Sequence changes in a minibinder against a Hypsibius exemplaris SleB domain protein

The target was the cell wall hydrolase SleB domain-containing protein from Hypsibius exemplaris.

Target sequence: MAPDPKPGSNAFEVLQKTIYGEARGESKAGQVAVAWVIKNRVDQNKSYWGGDSYEGVCMHPRQFECWNKGDIAVKELDAFNQIGAWLPTVFKDHPDLTKKADHFHNPGTDTQNNPATGGKPNWLANVEKTVEIGDHRFYRTKFEFR

Starting minibinder sequence: SKKIKKFEKILELLEKLGKALNKDAEKEIAKRYKKIEKELKKGSEKSFKKQKKNIRSLYIIAGGANFSYTLTEEEKELQKEITKLLKEV

Backbone model:
């Protein structure tokens, strides 16, 4: 298992930016859940999800939308810094409420993204829902598809 | 057979979808394609049902972590055609 990212490392910066980009408007619980999705992908070490590094998983092409336009601009500095305050100990201080989720979405914004499925995620039949936190629903890949 | 040709077209389109996402997705889909194609050659309805399920599971590879992700027009057209063909098999 990859070590938890240390403050000052590139892995920490990438993880902090990813949580900010994906969930800056969510509660702390929702932001922690996104951190766990990233860690769960790191632990699964799938090449098609970017391997076993935080940088690789977060920045893997087309996996987290916040990276699709290049580096992430931090316009809401207070939100970004609040994430940085709890992130160093996040995986020690907070259990994985997502129960090993590796996917998530906001169903309130789904409607425009996939007309072939009525706006729903293309992977939805391959996962099981684990929890809803804020605007997000979290899912883990069914065992038979791992 | 006509059904097998449709499955092969679906697999080709999924490989293109993976390539549009990233090279690692393309490689993994190609690896699983070989397994699925071998099983499809058995020609039984049981094999077709199983491989249809396995083909749908390729969306774990060909999808993003956060679905709020905006699809390109190419990706939308690929998914539309894949979905159509999957209903026909």
């Amino acid at each position: 298992m990859a070590p938890d990212p240390k403050p000052g490392s590139n892995a920490f910066e990438v993880l902090q930016k990813t949580i900010y980009g994906e969930a800056r408007g969510e509660s702390k619980a929702g932001q922690v859940a996104v951190a766990w999705v990233i860690k769960n992908r790191v632990d699964q070490n799938k090449s098609y999800w970017g391997g076993d590094s935080y940088e690789g998983v977060c920045m893997h092409p087309r996996q987290f939308e916040c990276w699709n336009k290049g580096d992430i601009a931090v316009k809401e500095l207070d939100a970004f810094n609040q994430i940085g305050a709890w992130l160093p100990t996040v995986f020690k201080d907070h259990p994985d409420l997502t129960k090993k989720a590796d996917h998530f979405h906001n169903p309130g914004t789904d409607t425009q993204n996939n007309p072939a499925t009525g706006g729903k995620p293309n992977w939805l039949a391959n996962v099981e829902k684990t929890v809803e936190i804020g605007d997000h629903r979290f899912y883990r890949t069914k065992f038979e598809f791992r | 057979s006509k059904k097998i040709k449709k499955f092969e077209k679906i697999l080709e389109l999924l490989e293109k979808l993976g390539k549009a996402l990233n090279k690692d997705a393309e490689k993994e889909i190609a690896k699983r394609y070989k397994k699925i194609e071998k099983e499809l050659k058995k020609g039984s309805e049981k094999s077709f049902k199983k491989q249809k399920k396995n083909i749908r599971s390729l969306y774990i590879i060909a999808g993003g972590a956060n679905f709020s992700y905006t699809l390109t027009e190419e990706e939308k057209e690929l998914q539309k055609e894949i979905t159509k063909l999957l209903k026909e098999v």

None of these binders was made or assayed, so every structure and every effect on binding described here is a prediction.

The first round introduced S68N into the starting design and gave a much poorer predicted binder. Binder S68 lay in a loop, where its backbone formed a hydrogen bond with target N113. The asparagine variant could not be placed reliably on the target, which left the cause unclear. The starting design remained the template, the best design so far and the basis for the next change.

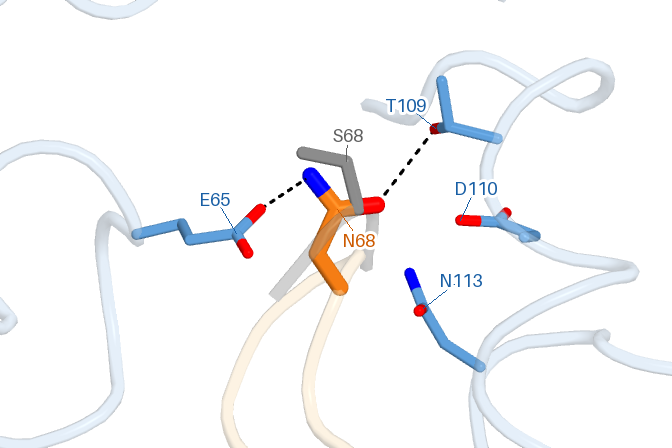
S68N is shown near target E65, T109, D110 and N113, with the old side chain gray, the new one orange and target residues blue. These views use one predicted model apiece and draw its polar contacts as dashes; the text follows the consensus of the predictions, so the two can differ.

In the second round, N66F also made a much poorer predicted binder than the template. Binder N66, in the same loop, had hydrogen-bonded to target E22 and rested against E22 and F104. No dependable complex emerged for the variant. A phenylalanine side chain cannot donate that bond, and it probably crowded a site suited to a small polar group.

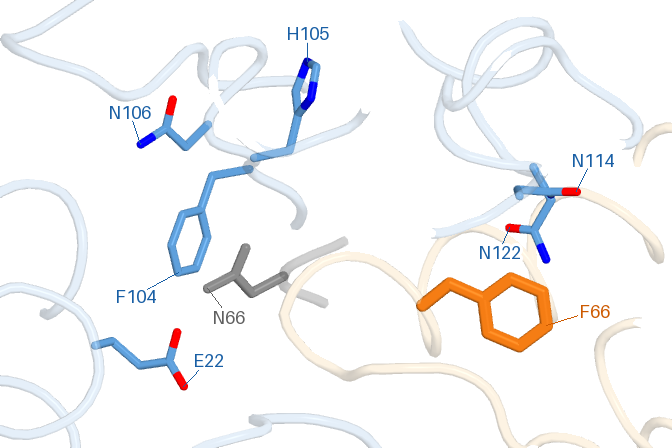
N66F is shown near target E22, F104 and H105, with the variant overlaid on the template's pose.

The third round combined L21N, E28N and A65K, and the result was a far poorer predicted binder with no well-defined binding mode. In the template, binder L21 lay against target R62, and binder E28 against target Y48. Binder A65 touched target F64 and formed backbone-to-backbone hydrogen bonds with target Q63 and F104. A long, charged lysine may have been hard to fit so close to the target's main chain, but any of the changes could have been responsible.

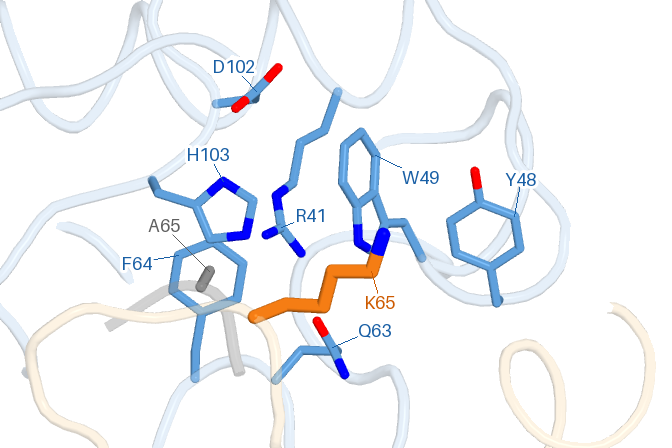
A65K is shown near target R41, Q63, F64 and H103, with the variant overlaid on the template's pose.

L21F, A62H and L71Q together produced a poorer predicted binder in the fourth round. Binder F21 still met target R62, and binder H62 only grazed target N122, as the alanine had. Binder Q71 largely gave up the leucine's contact with target N114. Binder N22 also lost a hydrogen bond to target H60 and its packing against H60 and P61, perhaps because the ring at position 21 displaced its neighbor.

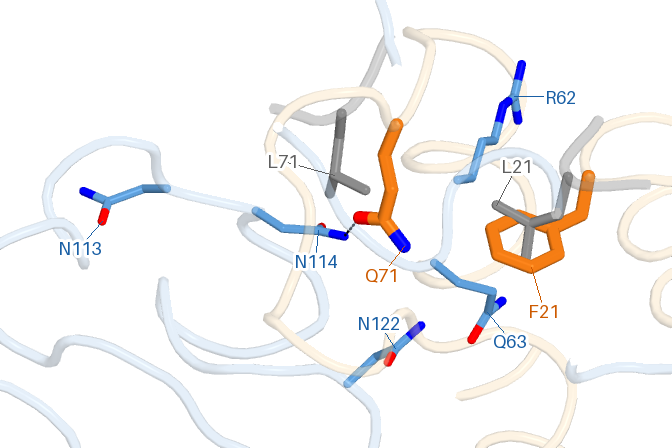
L71Q and L21F are shown with target R62, Q63, N113, N114 and N122.

The fifth round paired L21A with I60T and yielded a poorer predicted binder. The short binder A21 scarcely reached target P61 and R62. At position 60, in the binder's third helix, threonine kept the backbone hydrogen bond to target W49 and the contact with N126, but exchanged packing against W49 and T141 for a contact with H103. Both changes removed nonpolar surface, a plausible shared cause.

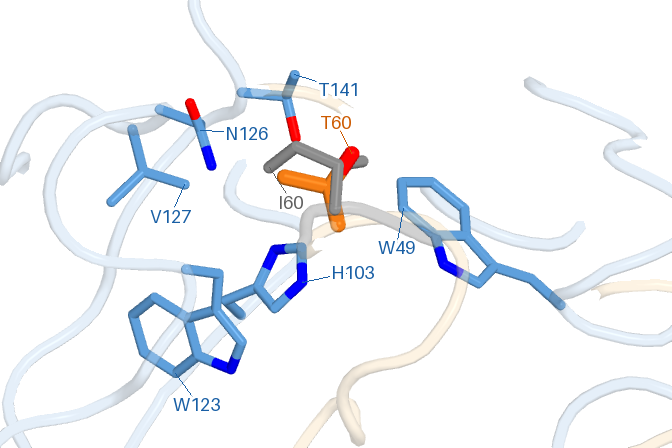
I60T is shown with target W49, H103, N126 and T141.

With R56Q and T70D, the sixth round gave a better predicted binder. Binder R56 had only brushed target A125 and N126, whereas Q56 formed a hydrogen bond to N126 through its backbone. Binder T70 had made little contact, and D70 brought a negative charge close to target E65, normally an unfavorable arrangement. Binder S68 also lost its bond to target N113. The new bond may have outweighed these costs, although the changes were not separated. Both entered the template.

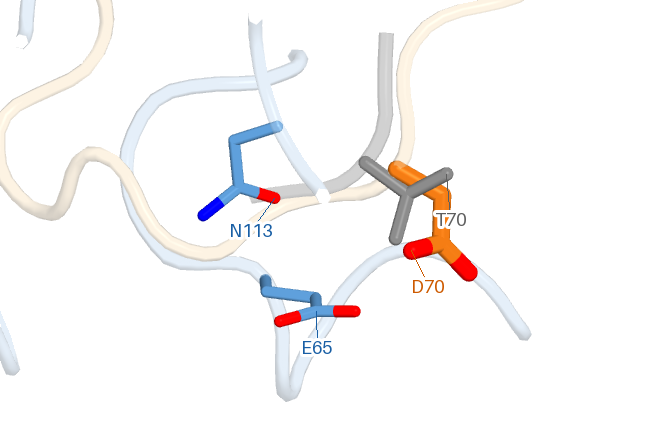
T70D is shown with target E65 and N113.

The seventh round added I60L, S68N and Y69Q, and this variant was a better predicted binder than the updated template. Binder L60 retained the backbone bond to target W49 and the contacts with N126 and T141, while its side chain met F145 in place of W49. Binder N68 hydrogen-bonded to the backbone of target G119 and K120 and lay against P121, where the serine had by then been making little contact. Binder Q69 touched target E65 as the tyrosine had, and binder F67 lost its contacts with target K120 and P121.

All three changes were carried forward. S68N alone had given a much poorer predicted binder in the first round, so its effect apparently depended on the surrounding sequence.

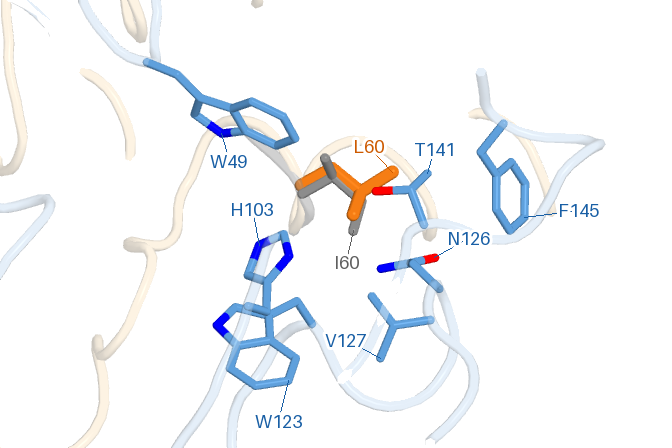
I60L is shown with target W49, N126, T141 and F145.

N22F, in the eighth round, left a far poorer predicted binder that had no reliable placement. From the loop after the first helix, binder N22 had fitted against target H60 and P61, forming hydrogen bonds with H60 and the backbone of P61. A phenyl ring offers more bulk and none of the amide's bonding groups, which probably explained the result.

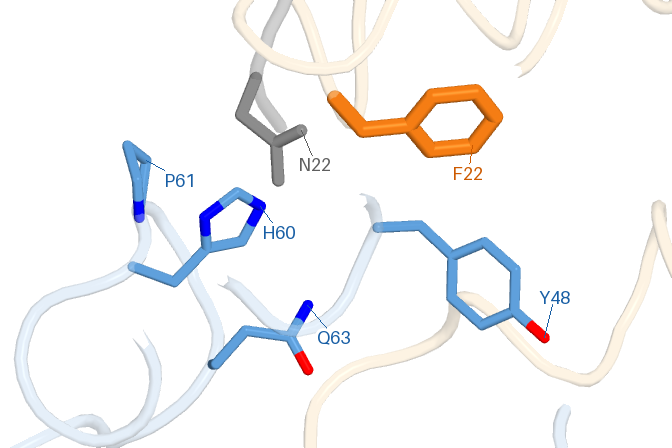
N22F is shown with target Y48, H60, P61 and Q63.

The ninth round tried L21I and I61L, which made a much poorer predicted binder. Binder I21 stayed against target R62, but binder L61 did not maintain the isoleucine's contact with target Y48. Binder N22 gained a bond to the backbone of target Y48 while losing its packing against P61. Binder Y59 lost contact with target W123, and binder L60 lost its backbone bond to target W49. Since both changes only altered side-chain branching, the fit appeared sensitive to shape at one or both positions.

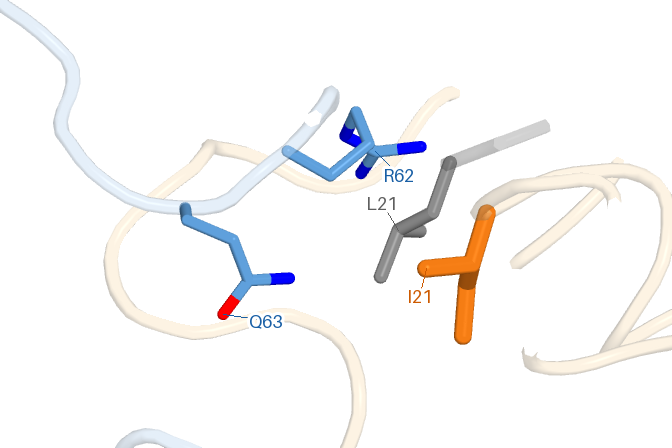
L21I is shown with target R62 and Q63.

In the tenth round, L21R alone gave a much poorer predicted binder, and its position on the target was uncertain. Binder L21 had provided a nonpolar surface for target R62, and arginine would have set two positive charges together. Repulsion may have contributed, but uncharged replacements had also appeared only in poorer predicted binders, albeit alongside other changes. Leucine's size and shape may therefore have mattered too.

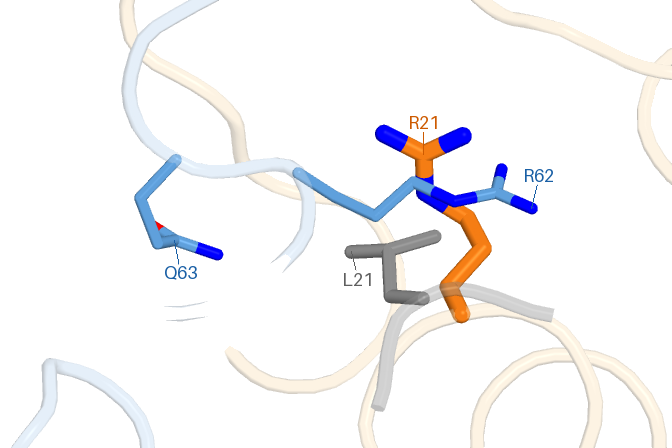
L21R is shown with target R62 and Q63.

The eleventh round introduced T83D and produced a better predicted binder. Binder T83, in the fourth helix, had been only marginally in contact with target A116, and D83 had no consistent target partner. Elsewhere, binder N66 gained a hydrogen bond to the backbone of target E65. Any benefit seemed indirect, as the contacts at position 83 did not explain it. T83D was kept in the template.

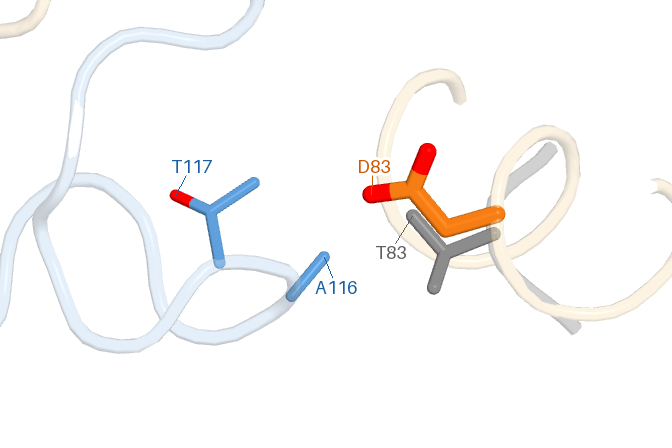
T83D is shown with target A116 and T117.

The variant carrying E28F, from the twelfth round, was a far poorer predicted binder. Binder E28, in the second helix, had rested against target Y48. Although two aromatic rings can pack well together, no trustworthy complex was obtained. The site may have suited the flexible, acidic glutamate specifically, a reading consistent with the earlier variant containing E28N.

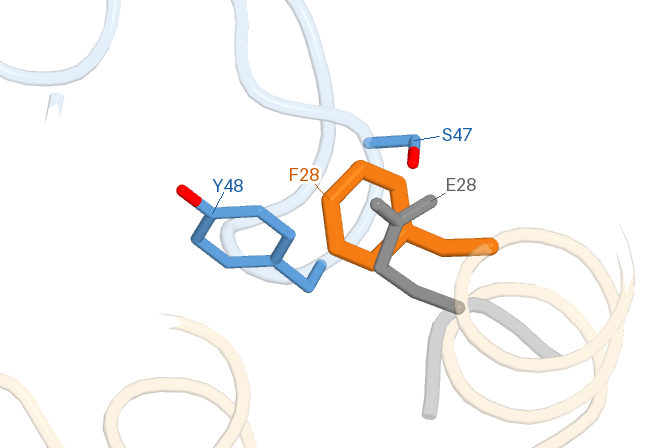
E28F is shown with target S47 and Y48.

In the thirteenth round, G63L resulted in a much poorer predicted binder. Binder G63, in the loop after the third helix, had formed a backbone hydrogen bond to target Q63. Leucine lost that bond and only skimmed target W123. Binder A65 gained a backbone bond to target Q63, and binder F67 met target H103. However, binder N22 lost its bond and packing with target P61, and binder K53 lost its salt bridge to target E144. Glycine permits backbone angles that leucine disfavors, so a reshaped loop may have shifted the whole binder.

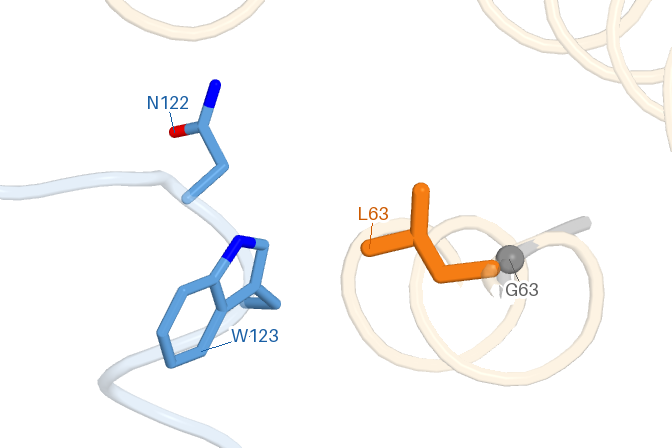
G63L is shown with target N122 and W123.

The fourteenth round brought together L17F, Q56L and Q69M, giving a far poorer predicted binder. Binder position 17 remained barely in reach of target N122, and binder L56 preserved the backbone bond to target N126. Binder Q69 was by then hydrogen-bonded to target T109, and methionine replaced that bond with packing against E65, T109 and D110. Binder S57 gained a backbone bond to target N126, while binder N66 lost its bond to the backbone of target E65. Nonpolar side chains may have suited these polar surroundings badly, though no single change could be blamed.

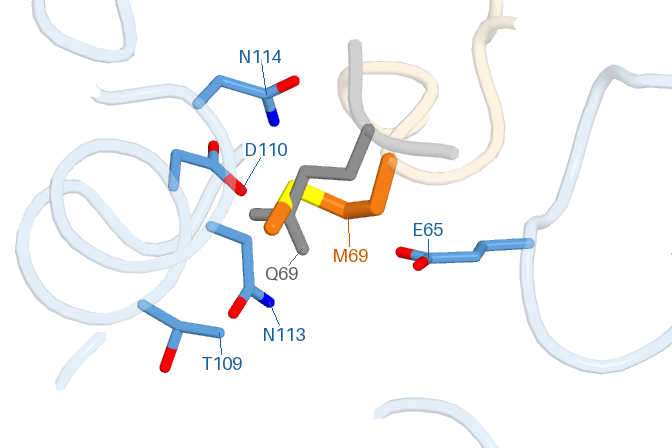
Q69M is shown with target E65, T109, D110 and N113.

L60F made a much poorer predicted binder in the fifteenth round. The ring kept the leucine's contacts with target N126, T141 and F145 and also reached Y48, W49 and W123, but the backbone bond to W49 disappeared. So did the salt bridge from binder K53 to target E144, the contact of binder Y59 with target W123, and a backbone bond from binder A62 to target N122. The larger side chain probably overfilled the site and pushed nearby residues away from their partners.

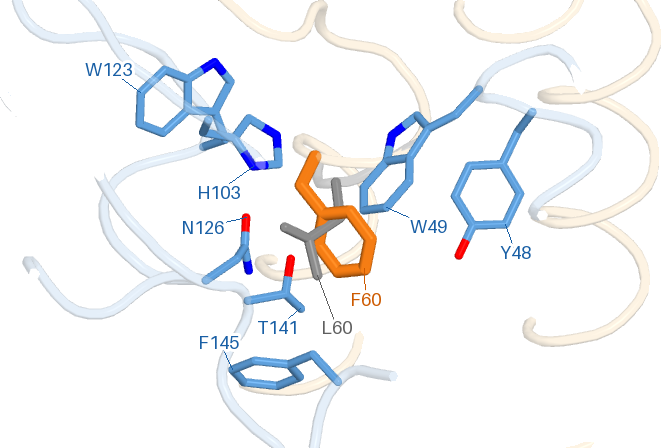
L60F is shown with target Y48, W49, W123, N126, T141 and F145.

For the sixteenth round, A25G, E28M and Q56V were combined, and the outcome was a far poorer predicted binder without a credible placement. Binder A25 had lightly touched target Y48 beside binder E28, and binder Q56 had supplied the backbone bond to target N126. Glycine and valine both favor helices less than the residues they replaced, and methionine removed the charge at position 28. These possible causes could not be distinguished.

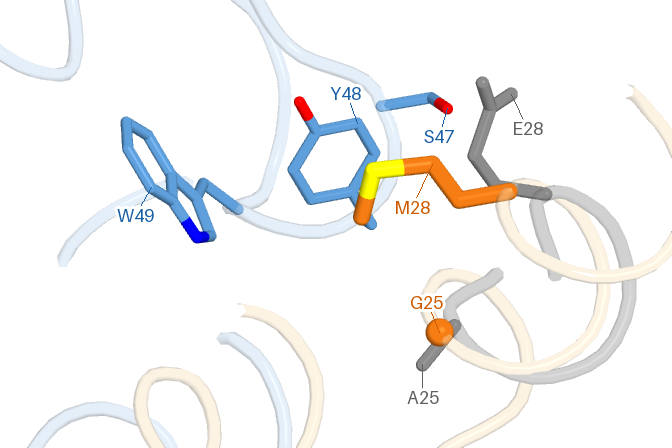
E28M and A25G are shown near target S47, Y48 and W49, with the variant overlaid on the template's pose.

The seventeenth round made the change A62S, which gave a much poorer predicted binder. Binder S62 lost the alanine's backbone bond to target N122 and found no lasting contact. Binder A65 gained a backbone bond to target Q63, but the bonds from binder D24 to target H60 and from binder N66 to the backbone of target E65 were lost. The hydroxyl may have altered the loop's conformation, although the size of the effect was hard to explain from so small a change.

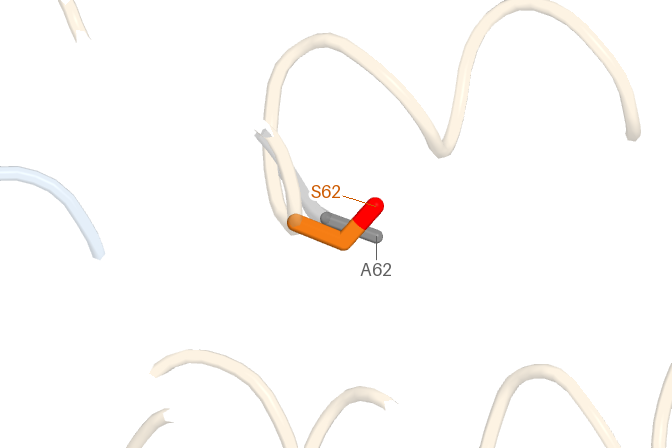
A62S is shown, with no target residue close enough to be drawn.

The best design overall was the template established in the eleventh round, carrying R56Q, I60L, S68N, Y69Q, T70D and T83D. It was a far better predicted binder than the starting design, and its interface was modelled with confidence.

Final minibinder sequence: SKKIKKFEKILELLEKLGKALNKDAEKEIAKRYKKIEKELKKGSEKSFKKQKKNIQSLYLIAGGANFNQDLTEEEKELQKEIDKLLKEV

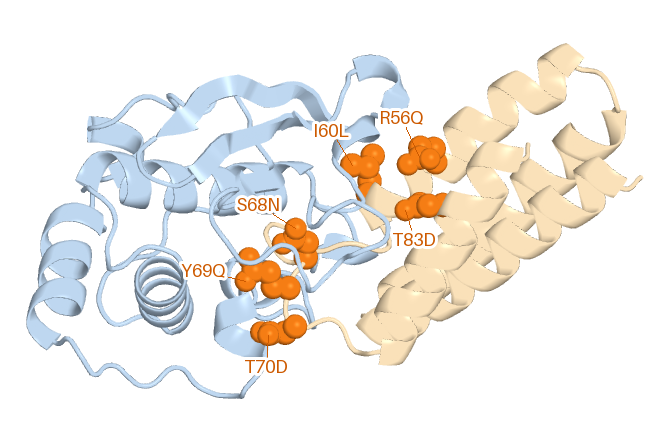
The final complex is shown with the target pale blue, the binder pale orange and side chains that differ from the start as orange spheres.

Taken together, the predictions favored a binder loop that followed the target closely through main-chain hydrogen bonds. Binder A62, G63, G64 and A65 bonded in this way to target N122, Q63, W123 and F104, and the small original residues were preferred wherever alternatives were tried. Asparagine was favored at binder position 66, facing target E22, and at position 22, facing target H60 and P61. At binder position 60, a medium-sized aliphatic side chain appeared to suit target N126, T141 and F145.

Around this center, the predictions favored keeping binder L21 against target R62, binder E28 and I61 against target Y48, and, less certainly, glutamines at binder positions 56 and 69. Salt bridges from binder K53 to target E144 and from binder E75 to target R62 were also present, although neither position was varied. The changes to avoid were aromatic rings at binder positions 22, 28, 60 and 66, arginine at 21, serine at 62 and a bulky replacement for G63. Additional contact did not by itself make a better predicted binder, particularly when it came at the expense of existing hydrogen bonds.